Designing a minibinder against a DUF1249 protein

The target is a DUF1249 domain-containing protein from Pseudomonadota.

Target sequence: MLTDTETVVSWRARPRSFVALMGLYESNFIRLGWLAGGLAALSGRHTSSVRGDCELVLTVTERSPYTSDVNLTYLLPDARGALQYPDMRVRIYHDAHLVEARQWADAHSQPLLRALRSRAERELDQRWARNMMLNKWLEYCVERGHRFPSSTEPEAGE

Starting binder sequence: KNWYKKYKKKLKKKIKKLKKKIKKSKNPLYRETVELFVKPMIKMFGIDDDEEDISGLSDEELLMKEIDFDFVYEQMEQLVEIYEKQE

Folding the sequences together gives this model.
């Protein structure tokens, strides 16, 4: 706004960055679907165990007619039991076919390193990074053979 | 494109420091678990790719890679810190 004449080029970069973010959310929807099967009816807690990778857990924490909130995490071996990491909070937008990673704290831990960027650019950068991490992680999980069964059997890892 | 090459050189040094911290752990389960999570992320993002060809990439594409790499490094650092506190 303050530099509208100079931001014509920056404006195009900003809309393109936002469009790229929405495309990333669409890719996340597709990839979560590869992992979990149908997303519309997804409910409860699911565990996937495969050889050569950590145990993966998906838990539906909230549902509404148009969105679902899920938690996706590895269970890492730990002396005190299982450590949940990265314990990612994810929102599914059913009608829009979008999946967004929403994680607390990471935005505040990064502002000092990104002080040279505007506040709006930092927010978009952080959303991009979270969702790119989810995107690659989902691809890796599918590649490893992780799958949440269509039947909600209680058995971990076959 | 000089800025990206400088950045990547610094990132590789930071990753090497994290790998040394992991290697110094006396808990083989901790080291193996971190490697199972961290190693695939480094590979999938191409952070350690010395033969990376960036000649066809725009500055915007390189900036997106920088953003992705910084985030991956932070997750690696967080995981290392979590396990260090448990020793």
């Amino acid at each position: 706004m303050l530099t509208d004449t100079e931001t014509v080029v920056s404006w195009r970069a900003r809309p393109r960055s936002f469009v790229a973010l929405m495309g990333l959310y669409e890719s996340n929807f597709i990839r979560l679907g590869w992992l979990a099967g149908g997303l519309a009816a997804l409910s409860g807690r699911h565990t996937s165990s495969v050889r050569g990778d950590c145990e993966l857990v998906l838990t539906v924490t909230e549902r509404s007619p148009y969105t679902s909130d899920v938690n996706l995490t590895y269970l890492l071996p730990d002396a005190r039991g299982a450590l949940q990491y990265p314990d990612m909070r994810v929102r599914i937008y059913h009608d829009a076919h979008l999946v967004e990673a929403r994680q607390w704290a990471d935005a505040h831990s990064q502002p000092l390193l990104r002080a040279l960027r505007s506040r709006a650019e930092r927010e978009l950068d952080q959303r991009w990074a979270r969702n790119m991490m989810l995107n690659k992680w989902l691809e890796y999980c599918v590649e490893r053979g992780h799958r949440f069964p269509s039947s909600t059997e209680p058995e971990a890892g076959e | 494109k000089n800025w990206y090459k400088k950045y990547k050189k610094k990132l590789k040094k930071k990753i090497k420091k994290l790998k040394k911290k992991i290697k110094k752990s006396k808990n083989p389960l901790y080291r193996e678990t971190v490697e199972l999570f961290v190693k695939p992320m480094i590979k999938m993002f191409g952070i350690d790719d010395d033969e990376e060809d960036i000649s066809g990439l725009s500055d915007e594409e390189l900036l997106m890679k920088e953003i992705d790499f910084d985030f991956v490094y932070e997750q690696m650092e967080q995981l290392v810190e979590i396990y260090e506190k448990q020793e």

The structures and binding effects described here may be plausible, but all of them are computed and none is measured.

The first design makes the swap M44->I in the binder's second helix, and it comes out behind the starting sequence in the prediction. The methionine lies against K136 and Y140 of the target, while the isoleucine version cannot be placed on the target with confidence. Isoleucine is just as hydrophobic, but it is shorter and branches next to the backbone, so this spot may need methionine's reach and flexibility. The starting sequence remains the current lead.

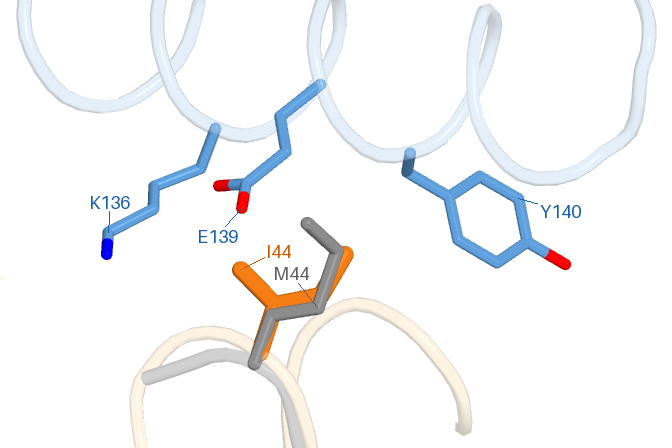
M44->I laid onto the earlier pose, with the old side chain in gray, the new one in orange, and target residues K136, E139 and Y140 in blue. Here and below, any dashes link polar atoms that lie close in one sampled model; the text counts only contacts that most of the models share.

With F71->Y/L79->T/Y83->E, all in the third helix, the design comes out far behind in the prediction. In the lead, F71 rests on the target's A129, R130 and M133, and L79 on its L76 and Y85. Binder Y83 covers target L76 and L83 and hydrogen bonds to the backbone of P77. The variant has no reliable binding mode. All three swaps bring more polarity to largely greasy contacts, a likely cost, though the blame cannot be divided among them.

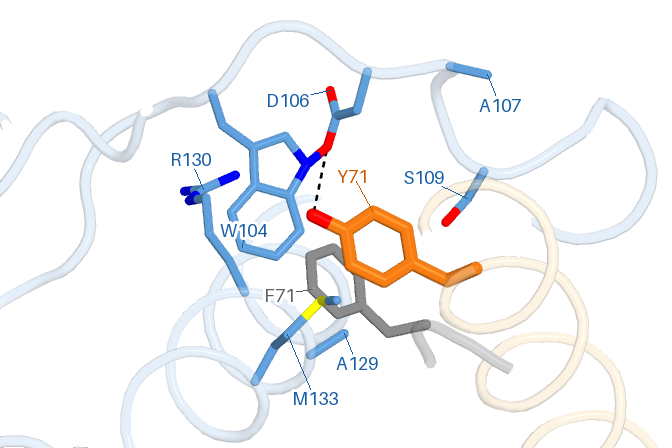
F71->Y with target residues including W104, A129, R130 and M133.

Next is Y30->D, in the second helix, which comes out far ahead in the prediction. Neither the tyrosine nor the aspartate keeps a steady contact with the target. Elsewhere, binder L36 gains a contact with target C54, while Q75 gives up a hydrogen bond to the target's Y85 and I82 leaves the target's L83. These small shifts do not explain so large a gain. An effect on the binder's own shape or charge is possible, but that is a guess. This becomes the current lead, and D30 is carried forward.

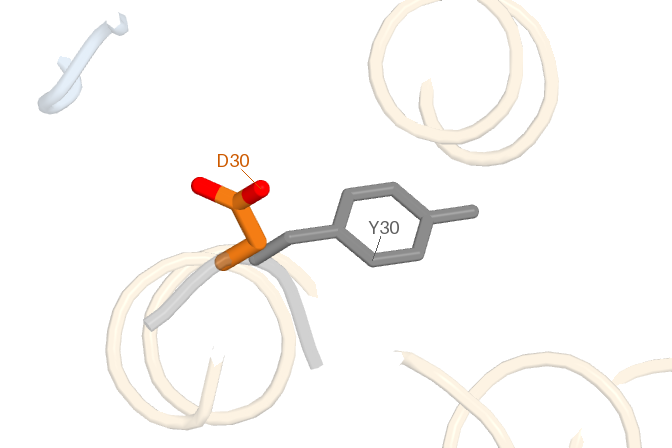
Y30->D, with no target residue near enough to be drawn.

F71->L puts the design far behind the current lead in the prediction. The phenylalanine sits among the target's W104, A129, R130 and M133, and with leucine there the complex is no longer modelled with confidence. Since this swap stands alone and keeps the side chain hydrophobic, it suggests that greasiness is not enough. The site probably needs the size and flat face of the ring.

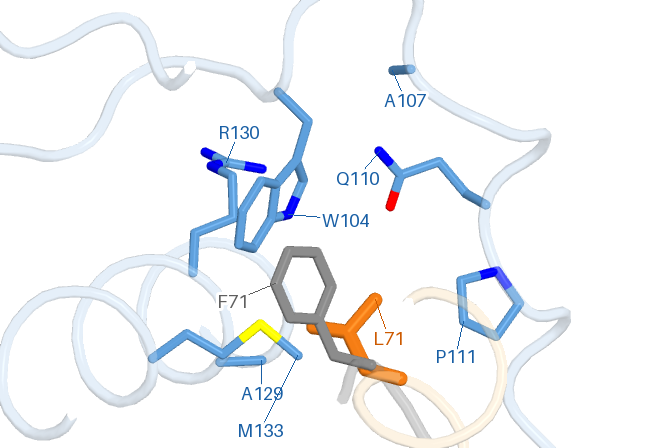
F71->L with target residues including W104, A129, R130 and M133.

The design with L63->W, in the third helix, comes out behind in the prediction. Leucine only grazes the target's R117, and the much larger tryptophan does little more, brushing R16 and R117. The binder also shifts on the target, with its T33 now hydrogen bonding to the backbone of P77 and its I67 meeting R16. A fair reading is that the indole disturbs the fit without finding a firm contact of its own. The lead keeps its leucine.

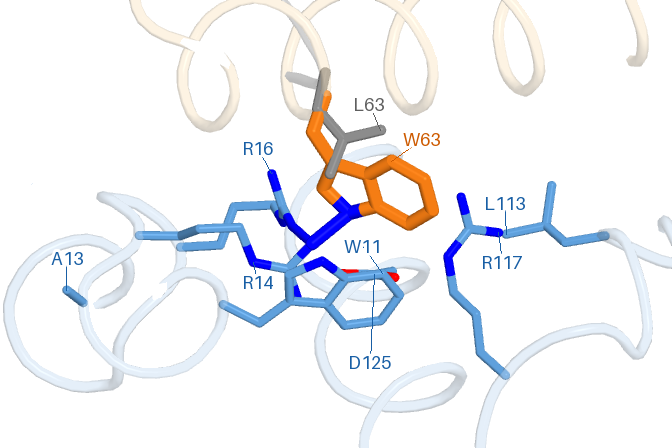
L63->W with target residues including R16, R117 and D125.

For D68->G, the prediction puts the design far behind. This aspartate in the third helix accepts a hydrogen bond from the target's W128 and lies against M132. Glycine has no side chain to do either job, and no trustworthy pose is found. Glycine also tends to destabilize a helix, so the loss could reflect the missing contacts, a floppier backbone, or both.

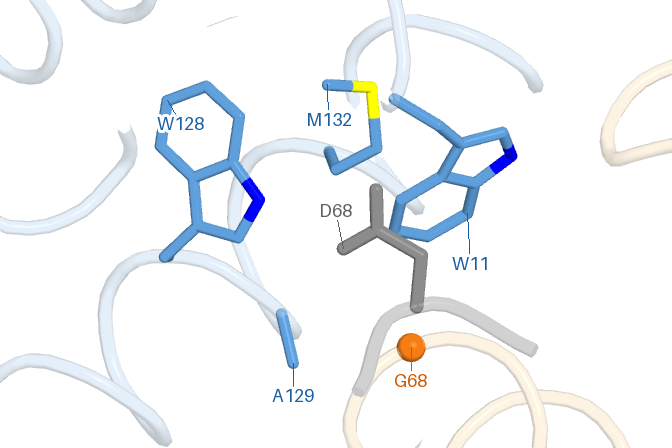
D68->G with target residues W11, W128, A129 and M132.

E60->R, a charge reversal early in the third helix, comes out far behind in the prediction. In the current lead the glutamate only skims the target's R14 and R16, although it forms a salt bridge with R16 in the starting complex. The arginine version has no dependable placement. Charges act over a distance, so even a lightly touching acid may help beside two arginines, and a third arginine would probably be repelled.

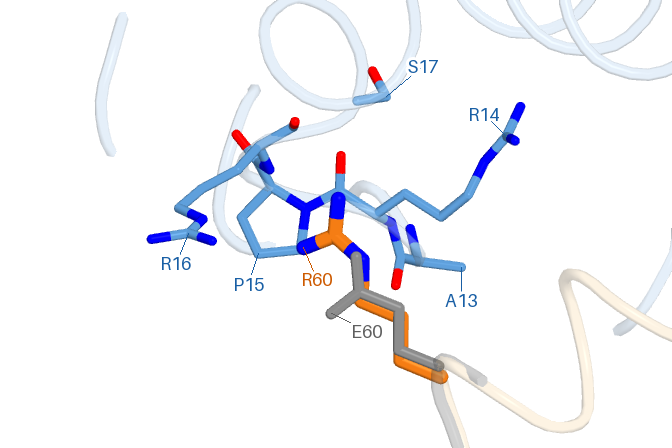
E60->R laid onto the earlier pose, with target residues including R14, P15 and R16.

The combination W3->K/M64->R/E74->K also lands far behind in the prediction. Position 3, in the first helix, makes no lasting target contact either way. In the third helix, M64 rests on the target's W128. Arginine keeps that contact and adds a salt bridge to D125, but it also brings its positive charge close to R16. Binder E74 hydrogen bonds to target Q110, whereas lysine only brushes H108.

Other contacts rearrange too, with binder F37 leaving target M133 and D68 leaving M132, while new ones form at the target's R12, Q110 and L112. Added positive charge near an arginine-rich surface is a reasonable suspect, but no single swap can be blamed. A new salt bridge clearly does not guarantee a better design.

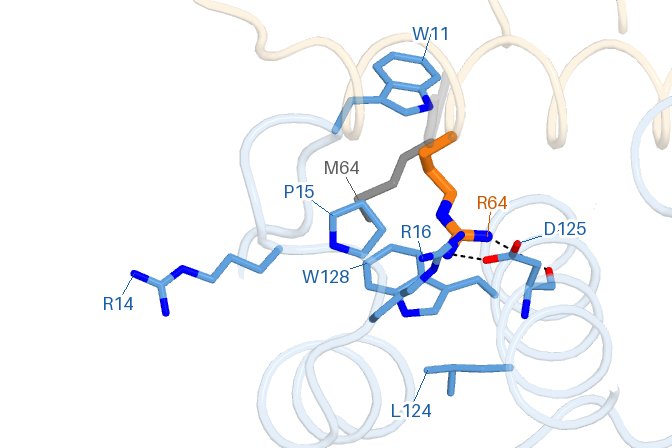
M64->R with target residues including R16, D125 and W128.

With T33->W in the second helix, the design falls far behind in the prediction. The small threonine fits against the target's L76 and P77, and the tryptophan version fails to settle into a credible pose. The helix probably passes too close to this part of the target to leave room for a double ring.

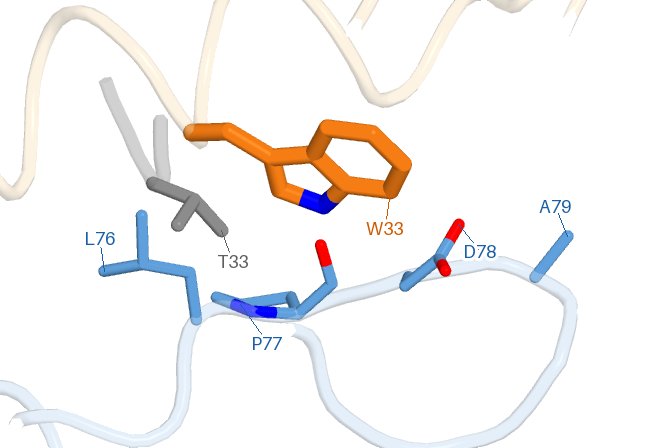
T33->W with target residues L76, P77, D78 and A79.

W3->E comes out behind in the prediction. Neither side chain has a steady hold on the target, and the only contact change is that binder I82 returns to target L83. That does not account for the result. The tryptophan may matter to the binder's own fold, and the lead keeps it.

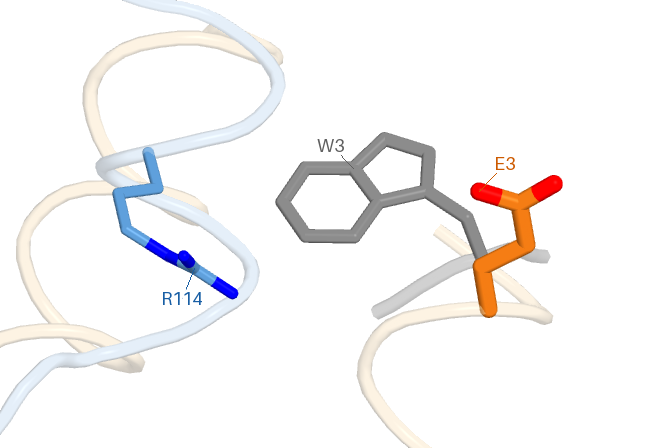
W3->E with target residue R114.

The swap P40->I, in the second helix, comes out ahead in the prediction. Proline and isoleucine both lie against the target's Y140. Around them, binder M44 gains target W137, Q75 recovers its hydrogen bond to Y85, and Q78 also reaches Y85, while the binder's F37 and M41 lose touch with M133. Proline lacks the backbone NH that a helix uses for hydrogen bonding, so isoleucine may allow a more regular helix while still offering a nonpolar surface to the tyrosine. I40 joins D30 in the current lead.

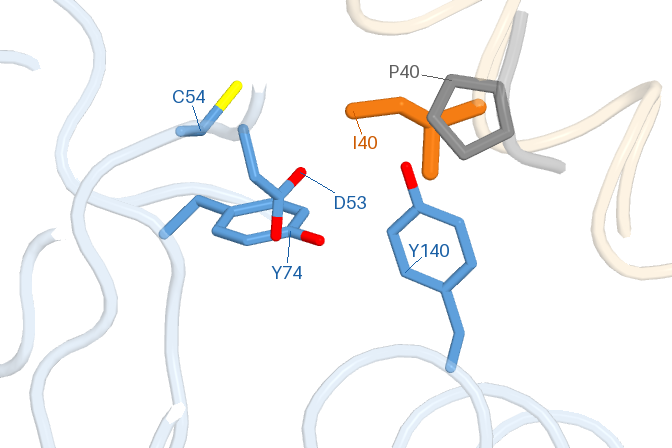
P40->I with target residues D53, C54, Y74 and Y140.

S25->L/L36->K/L63->Y moves the design ahead of that lead in the prediction. Position 25 is in a binder loop and has no steady target contact before or after. At 36, lysine keeps leucine's contact with the target's C54 and extends to D53, where a positive charge should be welcome, though no salt bridge is seen. At 63, leucine only grazes the target's R16, while tyrosine lies against R16, R117 and D125 and hydrogen bonds to D125.

A ring flanked by arginines, with its hydroxyl on an aspartate, is a good chemical match. It could explain why tyrosine settles in where the bulkier tryptophan does not. Still, the gain belongs to the three swaps together, and all three go into the current lead.

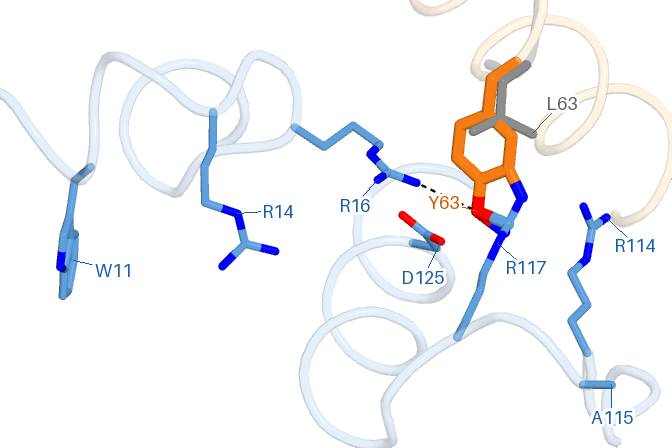
L63->Y with target residues including R16, R117 and D125.

K43->E, in the second helix, comes out about level in the prediction. The lysine sits near the target's R144, a pairing of like charges, and the glutamate rests on Y140 without forming a salt bridge to the arginine. Removing the apparent repulsion brings no clear benefit, perhaps because these flexible side chains can keep apart in water. The lead retains K43.

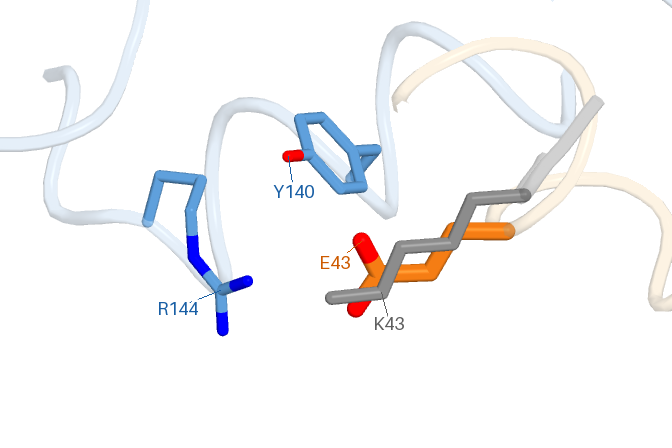
K43->E with target residues Y140 and R144.

The design carrying V34->A/K43->E/E66->M comes out far behind in the prediction, with no convincing pose. In the lead, neither V34 in the second helix nor E66 in the third is in steady contact with the target, and K43 is merely close to the target's R144. Because K43->E is neutral on its own, suspicion falls on the other two swaps or on the combination.

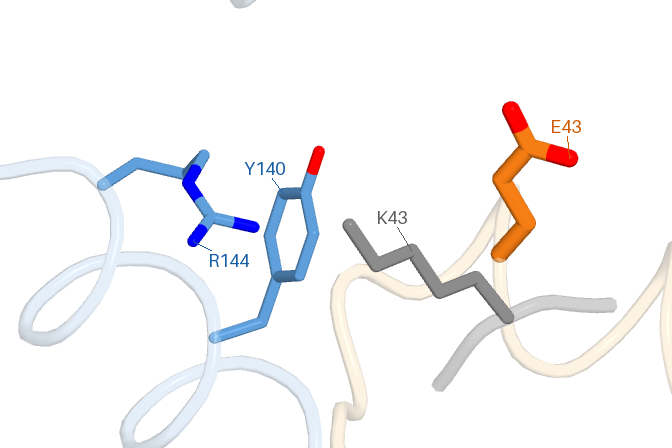
K43->E laid onto the earlier pose, with target residues Y140 and R144.

Taken alone, E66->M leaves the design far behind in the prediction, again without a reliable pose. This swap is therefore enough to produce a loss like the previous one, and the effect of V34->A stays unknown. No direct contact explains it. The target's R114 and R117 are in the neighborhood, so the glutamate may supply a longer-range attraction, or it may help to stabilize the binder itself.

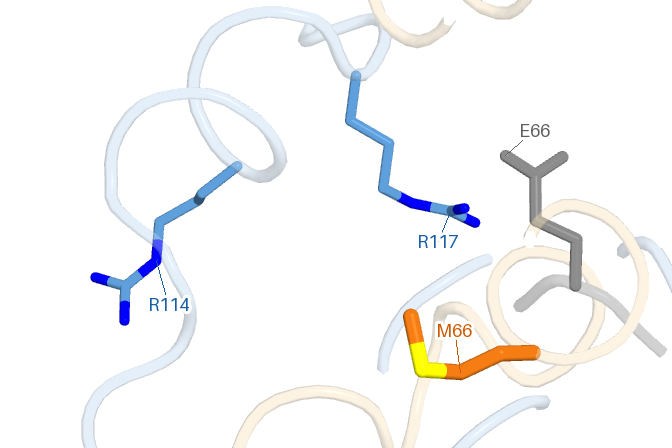
E66->M with target residues R114 and R117.

I42->V makes little difference, finishing about even with the current lead in the prediction. Neither residue at this position in the second helix touches the target consistently, and although binder Y63 loses its packing against target D125, no clear penalty follows. Trimming one carbon from this side chain seems to be tolerated, but the lead stays as it is.

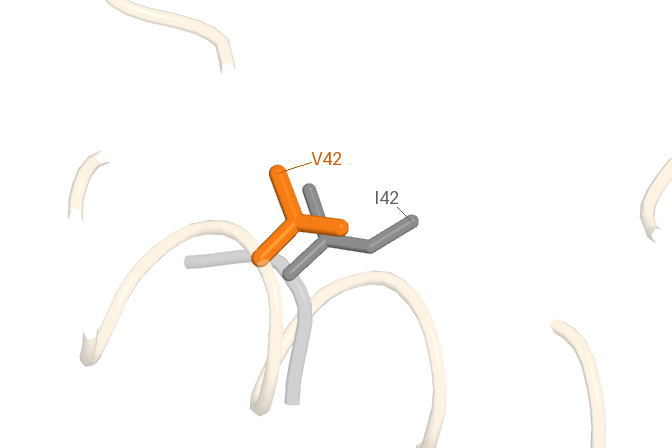
I42->V, with no target residue close enough to be shown.

With M64->L, the prediction is essentially a tie. Methionine touches the target's R16 and W128, and leucine keeps only W128. This suggests that a medium-sized nonpolar side chain against the tryptophan is sufficient, and that the extra reach to R16 adds little. M64 is retained.

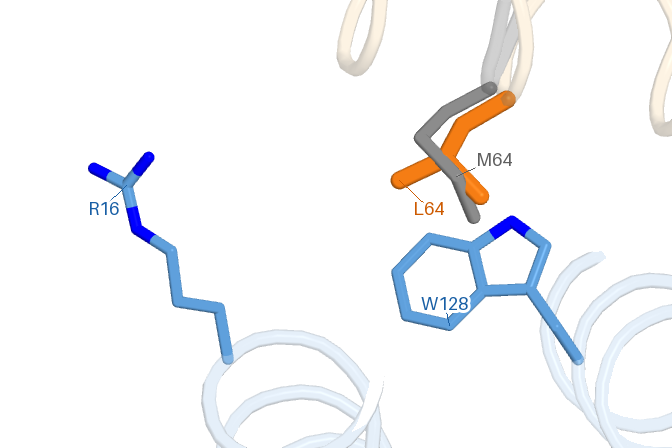
M64->L with target residues R16 and W128.

The best design overall carries S25->L/Y30->D/L36->K/P40->I/L63->Y. It comes out far ahead of the starting sequence in the prediction, and its interface is modelled with confidence.

Final binder sequence: KNWYKKYKKKLKKKIKKLKKKIKKLKNPLDRETVEKFVKIMIKMFGIDDDEEDISGLSDEELYMKEIDFDFVYEQMEQLVEIYEKQE

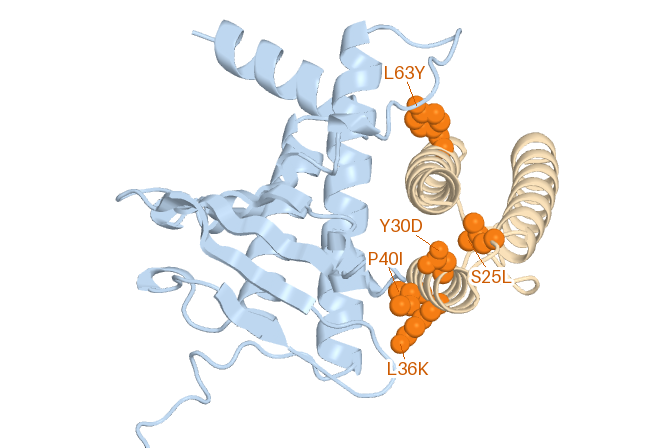
The whole final complex, with the target in pale blue, the binder in pale orange, and the side chains that differ from the start as orange spheres.

For this target, the predictions favor a largely hydrophobic interface carried by the binder's second and third helices. On the second, they favor a small residue at 33 against the target's L76 and P77, isoleucine over proline at 40 against Y140, and a long, flexible methionine at 44 against K136, W137 and Y140. Binder F37, M41 and F45 fill out that face, though none is tested by a swap. On the third helix, they favor phenylalanine at 71 among the target's W104, A129, R130 and M133, aspartate at 68 to hydrogen bond with W128, and methionine or leucine at 64. Binder L79 and Y83 cover the target's strands around L76, L83 and Y85, and are only tested as part of a group.

Near the target's arginines, the predictions favor keeping the acids at binder positions 60 and 66. Tyrosine at 63 and lysine at 36 suit their surroundings, though their support is shared with L25. Away from direct contact, D30 and W3 are both preferred, for reasons the contacts do not reveal. The predictions argue against tryptophan at 33 or 63, isoleucine at 44, leucine at 71, glycine at 68, and added positive charge facing the target's R14 and R16.